# Side-chain changes in a minibinder against ClpS

The target is the ATP-dependent Clp protease adaptor protein ClpS from Leptospiraceae.

Target sequence: MTEQNQPSTFEETKTHFDSVYFYFVILFNDSIHEFSYVEDCLMKLCFKTKKDAKKIAMEAHTNGKAVCFQGSMEECETVAENMTNANLTVILGV

Starting binder sequence: MKKIIKEKDGIVEEWEKTENGWTIRIFEKGEEIPLLWIFIPNELFTKERLKEILKVAAELLKGLGYDYEFELN

Modelled complex:
Amino acid sequence: MTEQNQPSTFEETKTHFDSVYFYFVILFNDSIHEFSYVEDCLMKLCFKTKKDAKKIAMEAHTNGKAVCFQGSMEECETVAENMTNANLTVILGV
Amino acid sequence: MKKIIKEKDGIVEEWEKTENGWTIRIFEKGEEIPLLWIFIPNELFTKERLKEILKVAAELLKGLGYDYEFELN
Repeated sequence: MTEQNQPSTFEETKTHFDSVYFYFVILFNDSIHEFSYVEDCLMKLCFKTKKDAKKIAMEAHTNGKAVCFQGSMEECETVAENMTNANLTVILGV
Repeated sequence: MKKIIKEKDGIVEEWEKTENGWTIRIFEKGEEIPLLWIFIPNELFTKERLKEILKVAAELLKGLGYDYEFELN
């Protein structure tokens, strides 16, 4: 039996796969990048499908911002750093 | 090159100028891991844009239980 319950282990030391905390990256709309550039960044840096990248880019445009990635702290730090290097405006939060 | 640290209401704001923009890290006092991490490119670093972004940051902090207001004076 491969259940994830371990009676002798505190809940705080147990993780769901690769995440201990839920973190996210928010992308802000900006006036300096074309939609195609933002879509390409979402595909390459946030690992989105073309369909999801278009949806997120449109949401950022319409609402001013959109969540573009969720994961572990380490994953979100990497994504946010890469987006920073792509000159995009972002917030990393928990 | 330039780092500015401001502490208010149990929150520490660390503002760092980088080559391509500003990074803002928001910490609970005494903690090493930030609650929020914000990047704004040089081309978009204006008072109006900053107000917009920090309003979202304040909403995020409020969702975490921090009733914090950013000051831009």

All structures and outcomes here are computed predictions, and none rests on a measured affinity.

## 1. L36F/I38N/F39M

The mutations L36F/I38N/F39M fall in strand 4 of the binder. L36 only grazes ClpS I91, L92 and G93, while I38 rests on ClpS I91. F39 lies against ClpS T84 and shares a backbone hydrogen bond with ClpS V90.

The variant is predicted to bind far worse, so the starting design remains the incumbent. No reliable bound arrangement emerges. Placing polar asparagine against a hydrophobic side chain may contribute, but the three effects cannot be separated.

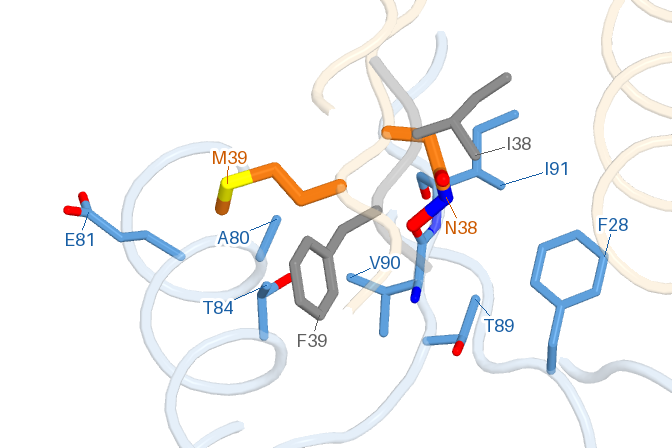
F39M and I38N near ClpS T84, V90 and I91, with old side chains in gray, new ones in orange and target residues in blue. Each close-up shows one of several predicted models, with close polar atoms joined by dashes; the text follows the consensus of the predictions, so the two can differ.

## 2. F39N/L64Q

F39N/L64Q puts amides in place of the ring against ClpS T84 and the helix 1 leucine against ClpS V94. Predicted binding is worse, and the incumbent stands.

Binder N39 keeps the strand pairing and adds a hydrogen bond to ClpS T84, while Q64 bonds to the backbone of ClpS V94. Amides give up bonds to water on binding, so these additions may not repay the lost hydrophobic surface.

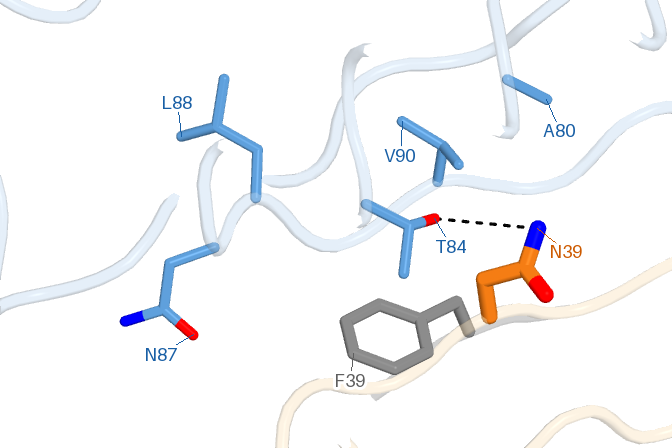
F39N beside ClpS T84, N87, L88 and V90.

## 3. N20K/I33R/W37F

N20K/I33R/W37F alters two loops and strand 4. Binder N20 bonds to the backbone of ClpS T84, I33 touches ClpS M73, and W37 covers ClpS A80 and L92. This design is predicted to bind better and becomes the incumbent.

K20 now bonds to the backbone of ClpS N85, and R33 still meets ClpS M73. F37 gives up ClpS A80 but retains the packing and backbone bond with ClpS L92. The smaller ring may fit more easily, or the positive charges may suit an acidic target, though no single mutation can be credited.

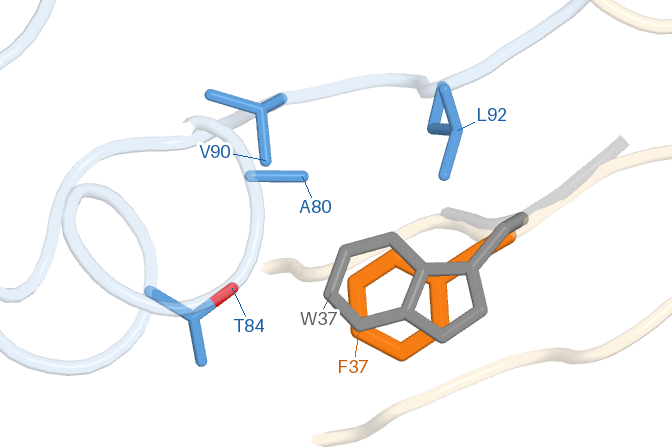
W37F with ClpS A80, T84, V90 and L92.

## 4. E31K

E31K reverses the charge of a binder loop residue that has no lasting contact with ClpS. Predicted binding is about the same, and E31 stays. The lysine finds no steady partner either, suggesting that extra positive charge is of little use here.

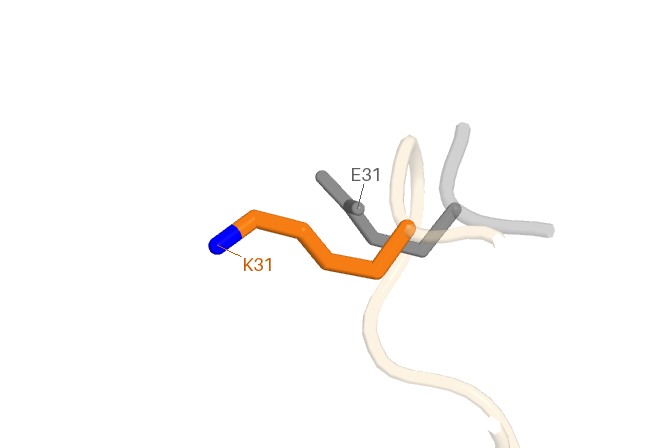
E31K, with no target residue near enough to draw.

## 5. L36P/F37Y/F39Y

L36P/F37Y/F39Y returns to binder strand 4. L36 brushes the target, F37 pairs with ClpS L92, and F39 pairs with ClpS V90 while covering ClpS T84, N87 and L88. The result is predicted to bind far worse and is discarded.

Y37 gains a hydrogen bond to ClpS T84, and Y39 gains one to ClpS N87 but leaves ClpS L88. Both backbone pairings survive. Proline, which lacks an amide hydrogen and fits strands poorly, is a plausible cause, although the tyrosines may share the blame.

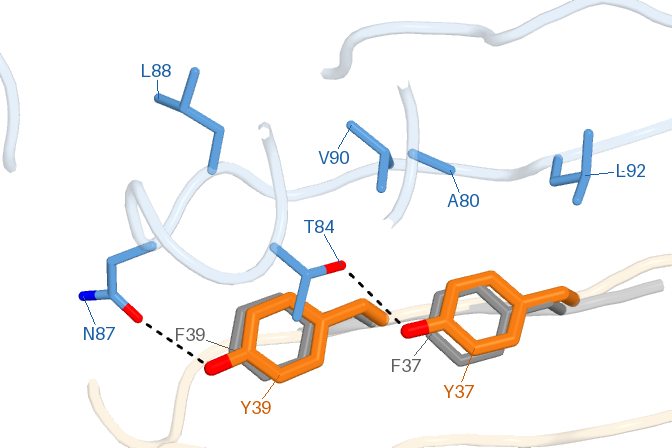
F39Y and F37Y alongside ClpS T84, N87, V90 and L92.

## 6. I38M/E43K/L60K

I38M/E43K/L60K changes a strand residue on ClpS I91, a loop residue on ClpS I32 and a helix residue on ClpS F24, respectively. Modelled binding is far worse, leaving the incumbent in place.

Each new side chain keeps the same partner, so the contacts alone do not explain the loss. One possibility is that binder K60 brings a charge into a hydrophobic patch where it is poorly solvated.

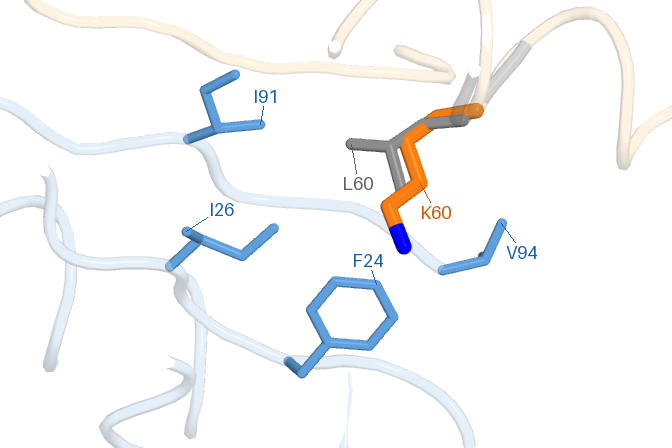
L60K facing ClpS F24, I26, I91 and V94.

## 7. E14V/K17Q

E14V/K17Q removes two charges from binder strand 2, where neither residue steadily touches ClpS. The pair is predicted to bind better, and both mutations are carried forward.

Neither new residue makes a lasting target contact, so the interface offers no explanation. Valine favors strands and might steady the binder's sheet, but its effect is not isolated.

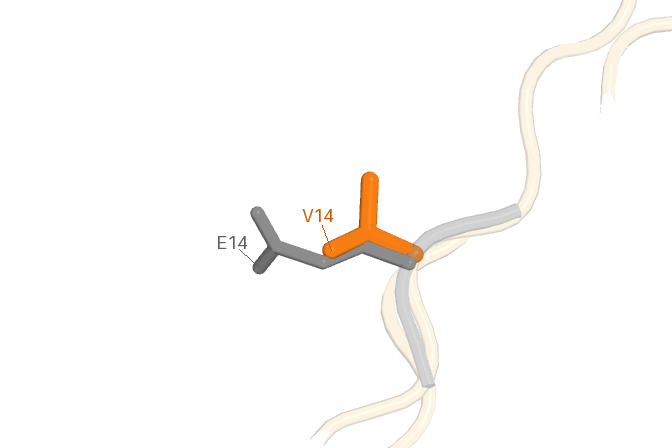
E14V, with no target residue close enough to appear.

## 8. F37V/I40N/R49Y

F37V/I40N/R49Y spans binder strand 4 and helix 1. F37 sits on ClpS L92, I40 skims ClpS T89, and R49 bonds to the backbone of ClpS N29. The combination is predicted to bind worse and is not kept.

V37 and N40 keep similar contacts, while Y49 preserves the bond to ClpS N29 and adds packing and a hydrogen bond at ClpS T89. However, binder F39 loses ClpS N87 and L88. The strand mutations may unsettle the sheet enough to outweigh anything the tyrosine adds.

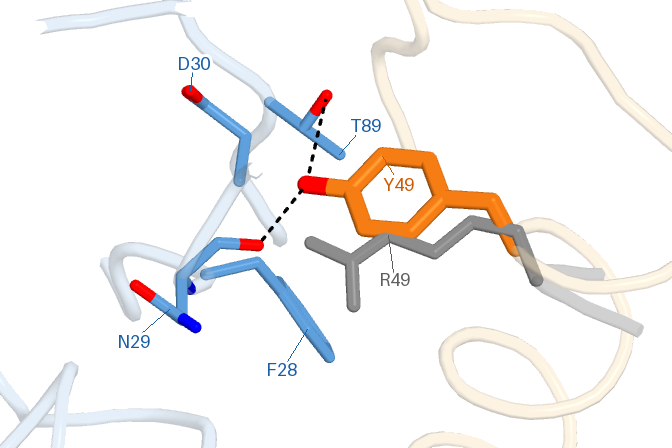
R49Y near ClpS F28, N29, D30 and T89.

## 9. R49Q/I53N

In binder helix 1, R49Q/I53N replaces the arginine bonded to ClpS N29 and the isoleucine seated on ClpS F28, T89 and I91. Binding is predicted to be far worse, and the incumbent remains.

Q49 loses the hydrogen bond and scarcely reaches the target, while N53 retains only ClpS F28. Contacts from binder F39 to ClpS N87 and from binder E43 to ClpS I32 also disappear. Together, the two amides probably loosen the helix's hold.

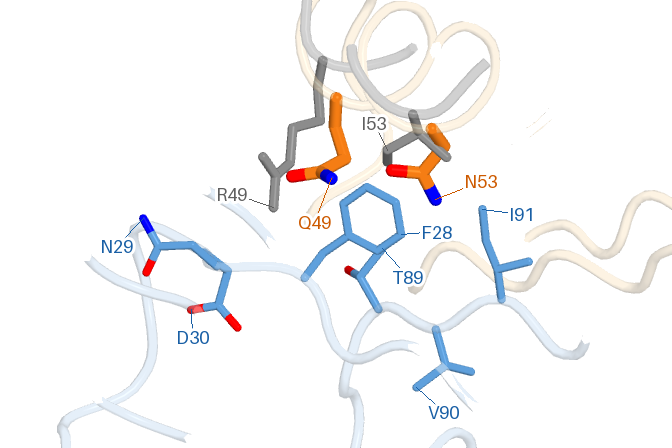
I53N and R49Q opposite ClpS F28, N29, T89 and I91.

## 10. L64W

L64W enlarges the binder helix 1 residue that leans on ClpS V94. This variant is predicted to bind far worse, so leucine stays.

Tryptophan touches more of the target, reaching ClpS F24 and G93 as well as V94. The added contacts do not account for the decline, but the bulky ring may keep the helix from seating comfortably.

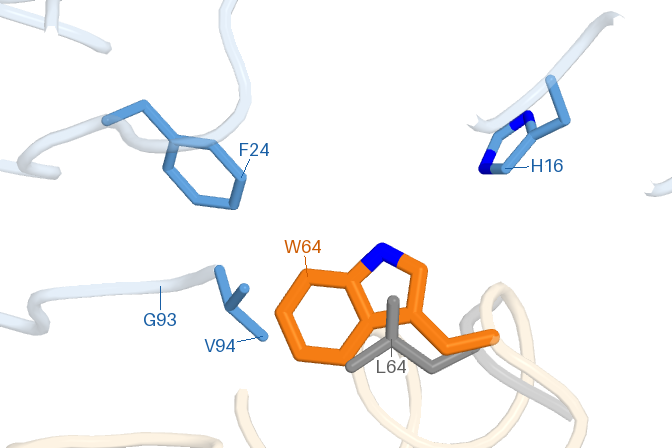
L64W among ClpS H16, F24, G93 and V94.

## 11. L36F/I53L/L60F

L36F/I53L/L60F keeps three binder positions hydrophobic while changing their shapes. L36 hardly meets the target, I53 contacts ClpS F28, T89 and I91, and L60 contacts ClpS F24 and I26. The prediction is for far worse binding, and the mutations are dropped.

F36 reaches ClpS G93 and L53 keeps the same partners, while F60 trades ClpS F24 for I91. Shape appears to matter as well as hydrophobicity, though the responsible position is uncertain.

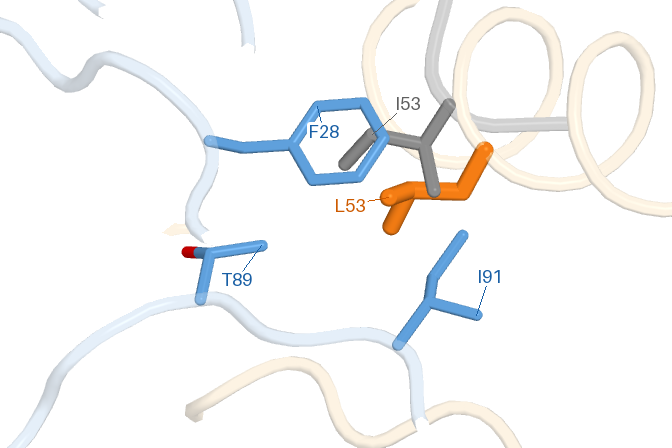
I53L against ClpS F28, T89 and I91.

## 12. K20R

K20R conserves the charge of the binder loop residue bonded to the backbone of ClpS N85. Predicted binding is essentially unchanged, and lysine is retained. Arginine bonds to and rests against the same asparagine, apparently an equivalent arrangement.

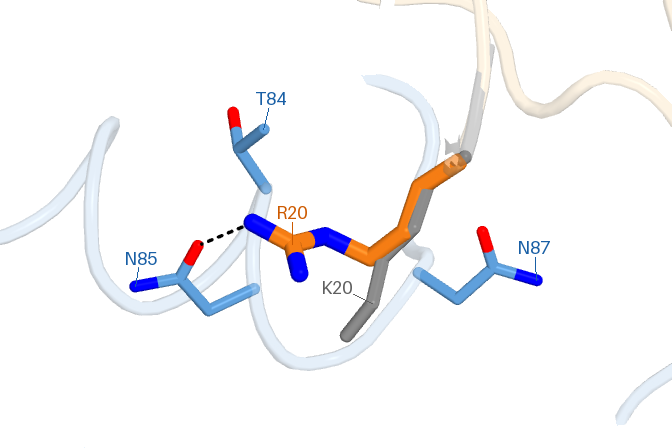
K20R beside ClpS T84, N85 and N87.

## 13. F39H

F39H puts a smaller, polar ring at the strand position covering ClpS T84, N87 and L88. The variant is predicted to bind about as well as the incumbent, which keeps F39.

Histidine loses ClpS L88 but adds a hydrogen bond to ClpS N87, with the backbone pairing intact. A flat ring may preserve enough packing for this exchange to balance out.

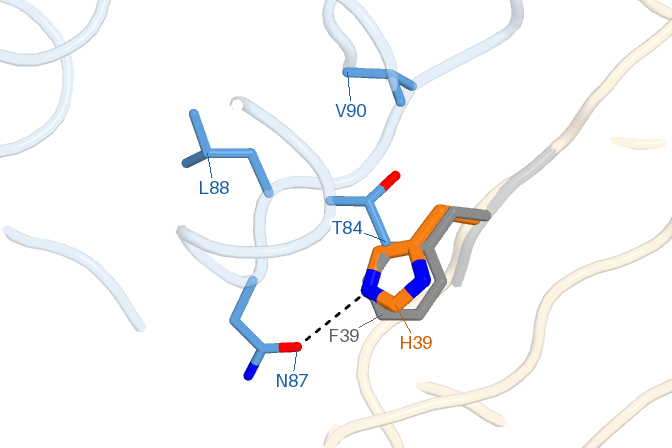
F39H with ClpS T84, N87, L88 and V90.

## 14. K2E/R33I/V56E

K2E/R33I/V56E makes the binder more negative. K2, in strand 1, has no steady target partner, R33 touches ClpS M73, and V56, in helix 1, meets ClpS F28, K65 and I91. The design is predicted to bind worse and is set aside.

I33 still touches ClpS M73, while E56 forms a salt bridge with ClpS K65 and loses ClpS I91. Binder F39 also loses ClpS L88. The reduced packing, or repulsion from an acidic target, may outweigh the new ion pair.

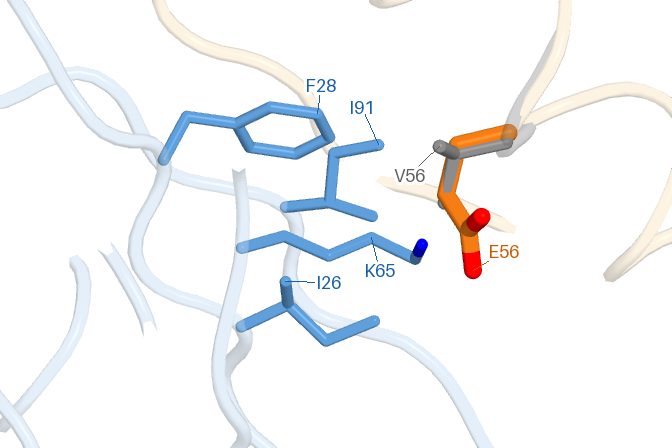
V56E near ClpS I26, F28, K65 and I91.

## 15. F39L/I40L/E43M

F39L/I40L/E43M alters binder strand 4 and the following loop. F39 covers ClpS T84, N87 and L88, I40 grazes ClpS T89, and E43 rests on ClpS I32. Far worse binding is predicted, and the incumbent holds.

L39 keeps ClpS T84 but exchanges N87 and L88 for A80 and V90. L40 settles on ClpS T89 and M43 adds ClpS N87, while binder K20 loses its backbone partner and binder V56 leaves ClpS I91. These scattered changes suggest a less favorable seating of the binder.

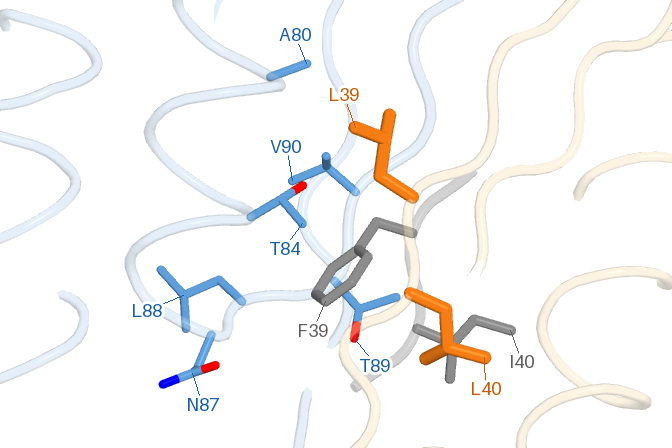
F39L and I40L alongside ClpS A80, T84, T89 and V90.

## 16. R49Y

R49Y, now alone, replaces the helix 1 arginine bonded to the backbone of ClpS N29. The variant is predicted to bind better and takes over as the incumbent.

Tyrosine keeps that bond and both packs against and hydrogen-bonds to ClpS T89, although binder E43 loses ClpS I32. A rigid ring with a polar tip seems to suit this partly polar site. The loss in step 8 therefore probably arises from F37V, I40N or both.

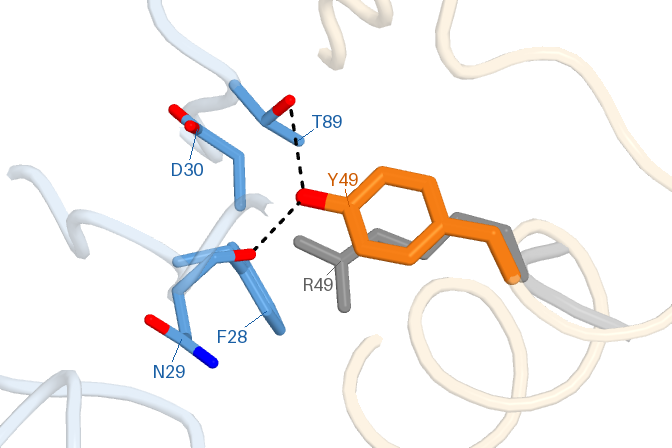
R49Y with ClpS F28, N29, D30 and T89.

## 17. K20N

K20N restores the starting residue in place of the loop lysine bonded to the backbone of ClpS N85. Modelled binding hardly moves, and K20 stays. Asparagine only brushes ClpS N87, which suggests that the lysine's hydrogen bond is dispensable in this design.

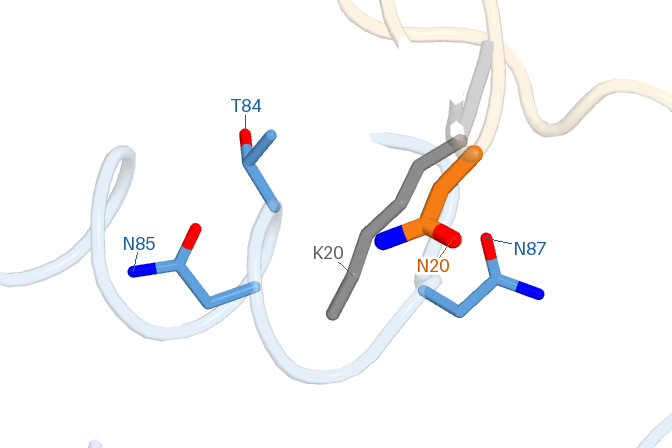
K20N near ClpS T84, N85 and N87.

## 18. V56E

V56E by itself replaces the helix valine against ClpS F28, K65 and I91. Predicted binding is comparable to the incumbent's, so valine is kept.

Glutamate retains those partners, adds ClpS I26 and forms a salt bridge with ClpS K65. The bridge may just repay the cost of desolvating the charge. The loss in step 14 may thus reflect the accompanying mutations or their combined charge, though the incumbent differs between the two steps.

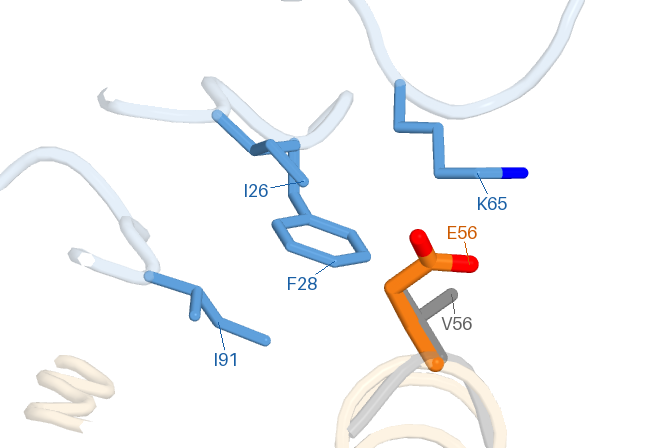
V56E facing ClpS I26, F28, K65 and I91.

## 19. T23I/Y49F/E71P

T23I/Y49F/E71P removes the hydroxyl from the binder tyrosine bonded to ClpS N29 and T89. It also changes a strand 3 residue and a loop residue that lack steady target contacts. The variant is predicted to bind worse and is not adopted.

F49 lies against ClpS F28 and T89 but makes neither hydrogen bond. The missing hydroxyl is the likeliest cause, although I23 or P71 could affect the binder's fold.

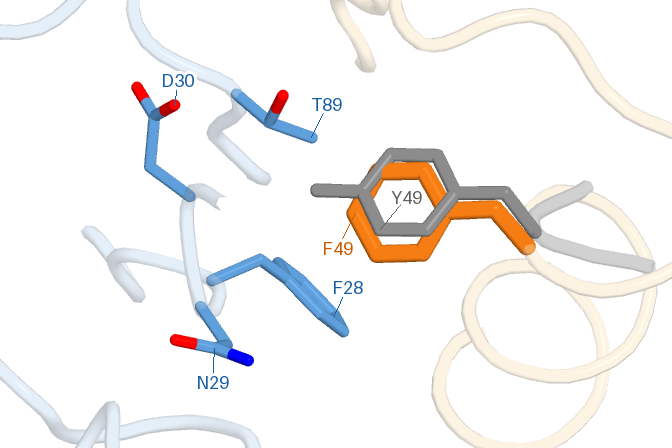
Y49F beside ClpS F28, N29, D30 and T89.

## The resulting design and what ClpS favors

The best design is the incumbent from step 16. It carries E14V/K17Q/N20K/I33R/W37F/R49Y and is predicted to bind far better than the start, with a confidently modelled interface.

Final binder sequence: MKKIIKEKDGIVEVWEQTEKGWTIRIFEKGEERPLLFIFIPNELFTKEYLKEILKVAAELLKGLGYDYEFELN

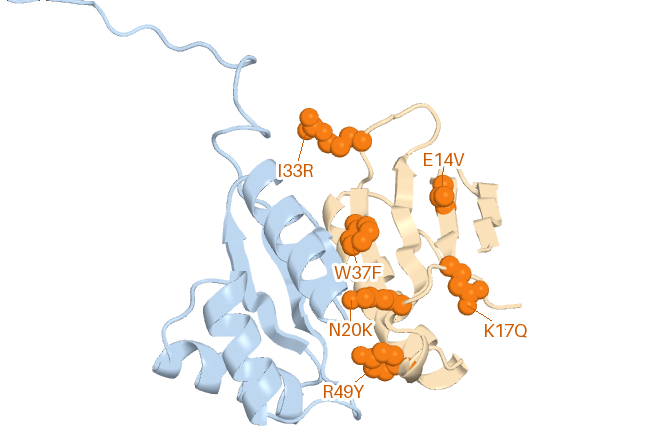
The final complex, with ClpS in pale blue, the binder in pale orange and side chains that differ from the start as orange spheres.

The predictions favor a binder strand that pairs with the target's backbone, joining binder positions 37 and 39 to ClpS L92 and V90. Phenylalanine serves at both, and histidine is tolerated at 39. Binder I38 rests on ClpS I91, P41 on ClpS N87 to T89, and L44 on ClpS D30 and I32.

Along binder helix 1, the clearest preference is tyrosine at 49, which combines ring packing with hydrogen bonds to ClpS N29 and T89. Beyond it, the aliphatic residues I53, V56, L60 and L64 cover the hydrophobic surface formed by ClpS F24, I26, F28, I91 and V94. Binder position 56, next to ClpS K65, also accepts glutamate, and loop position 20 accepts lysine, arginine or asparagine.

The predictions argue most directly against tryptophan at binder position 64. On the weaker evidence of combined mutations, they also disfavor proline at 36, asparagine at 38 to 40 or at 53, and lysine or phenylalanine at 60. Extra contacts alone do not ensure better predicted binding, and the favored design adds hydrogen bonding while keeping the strand pairing and helix packing intact.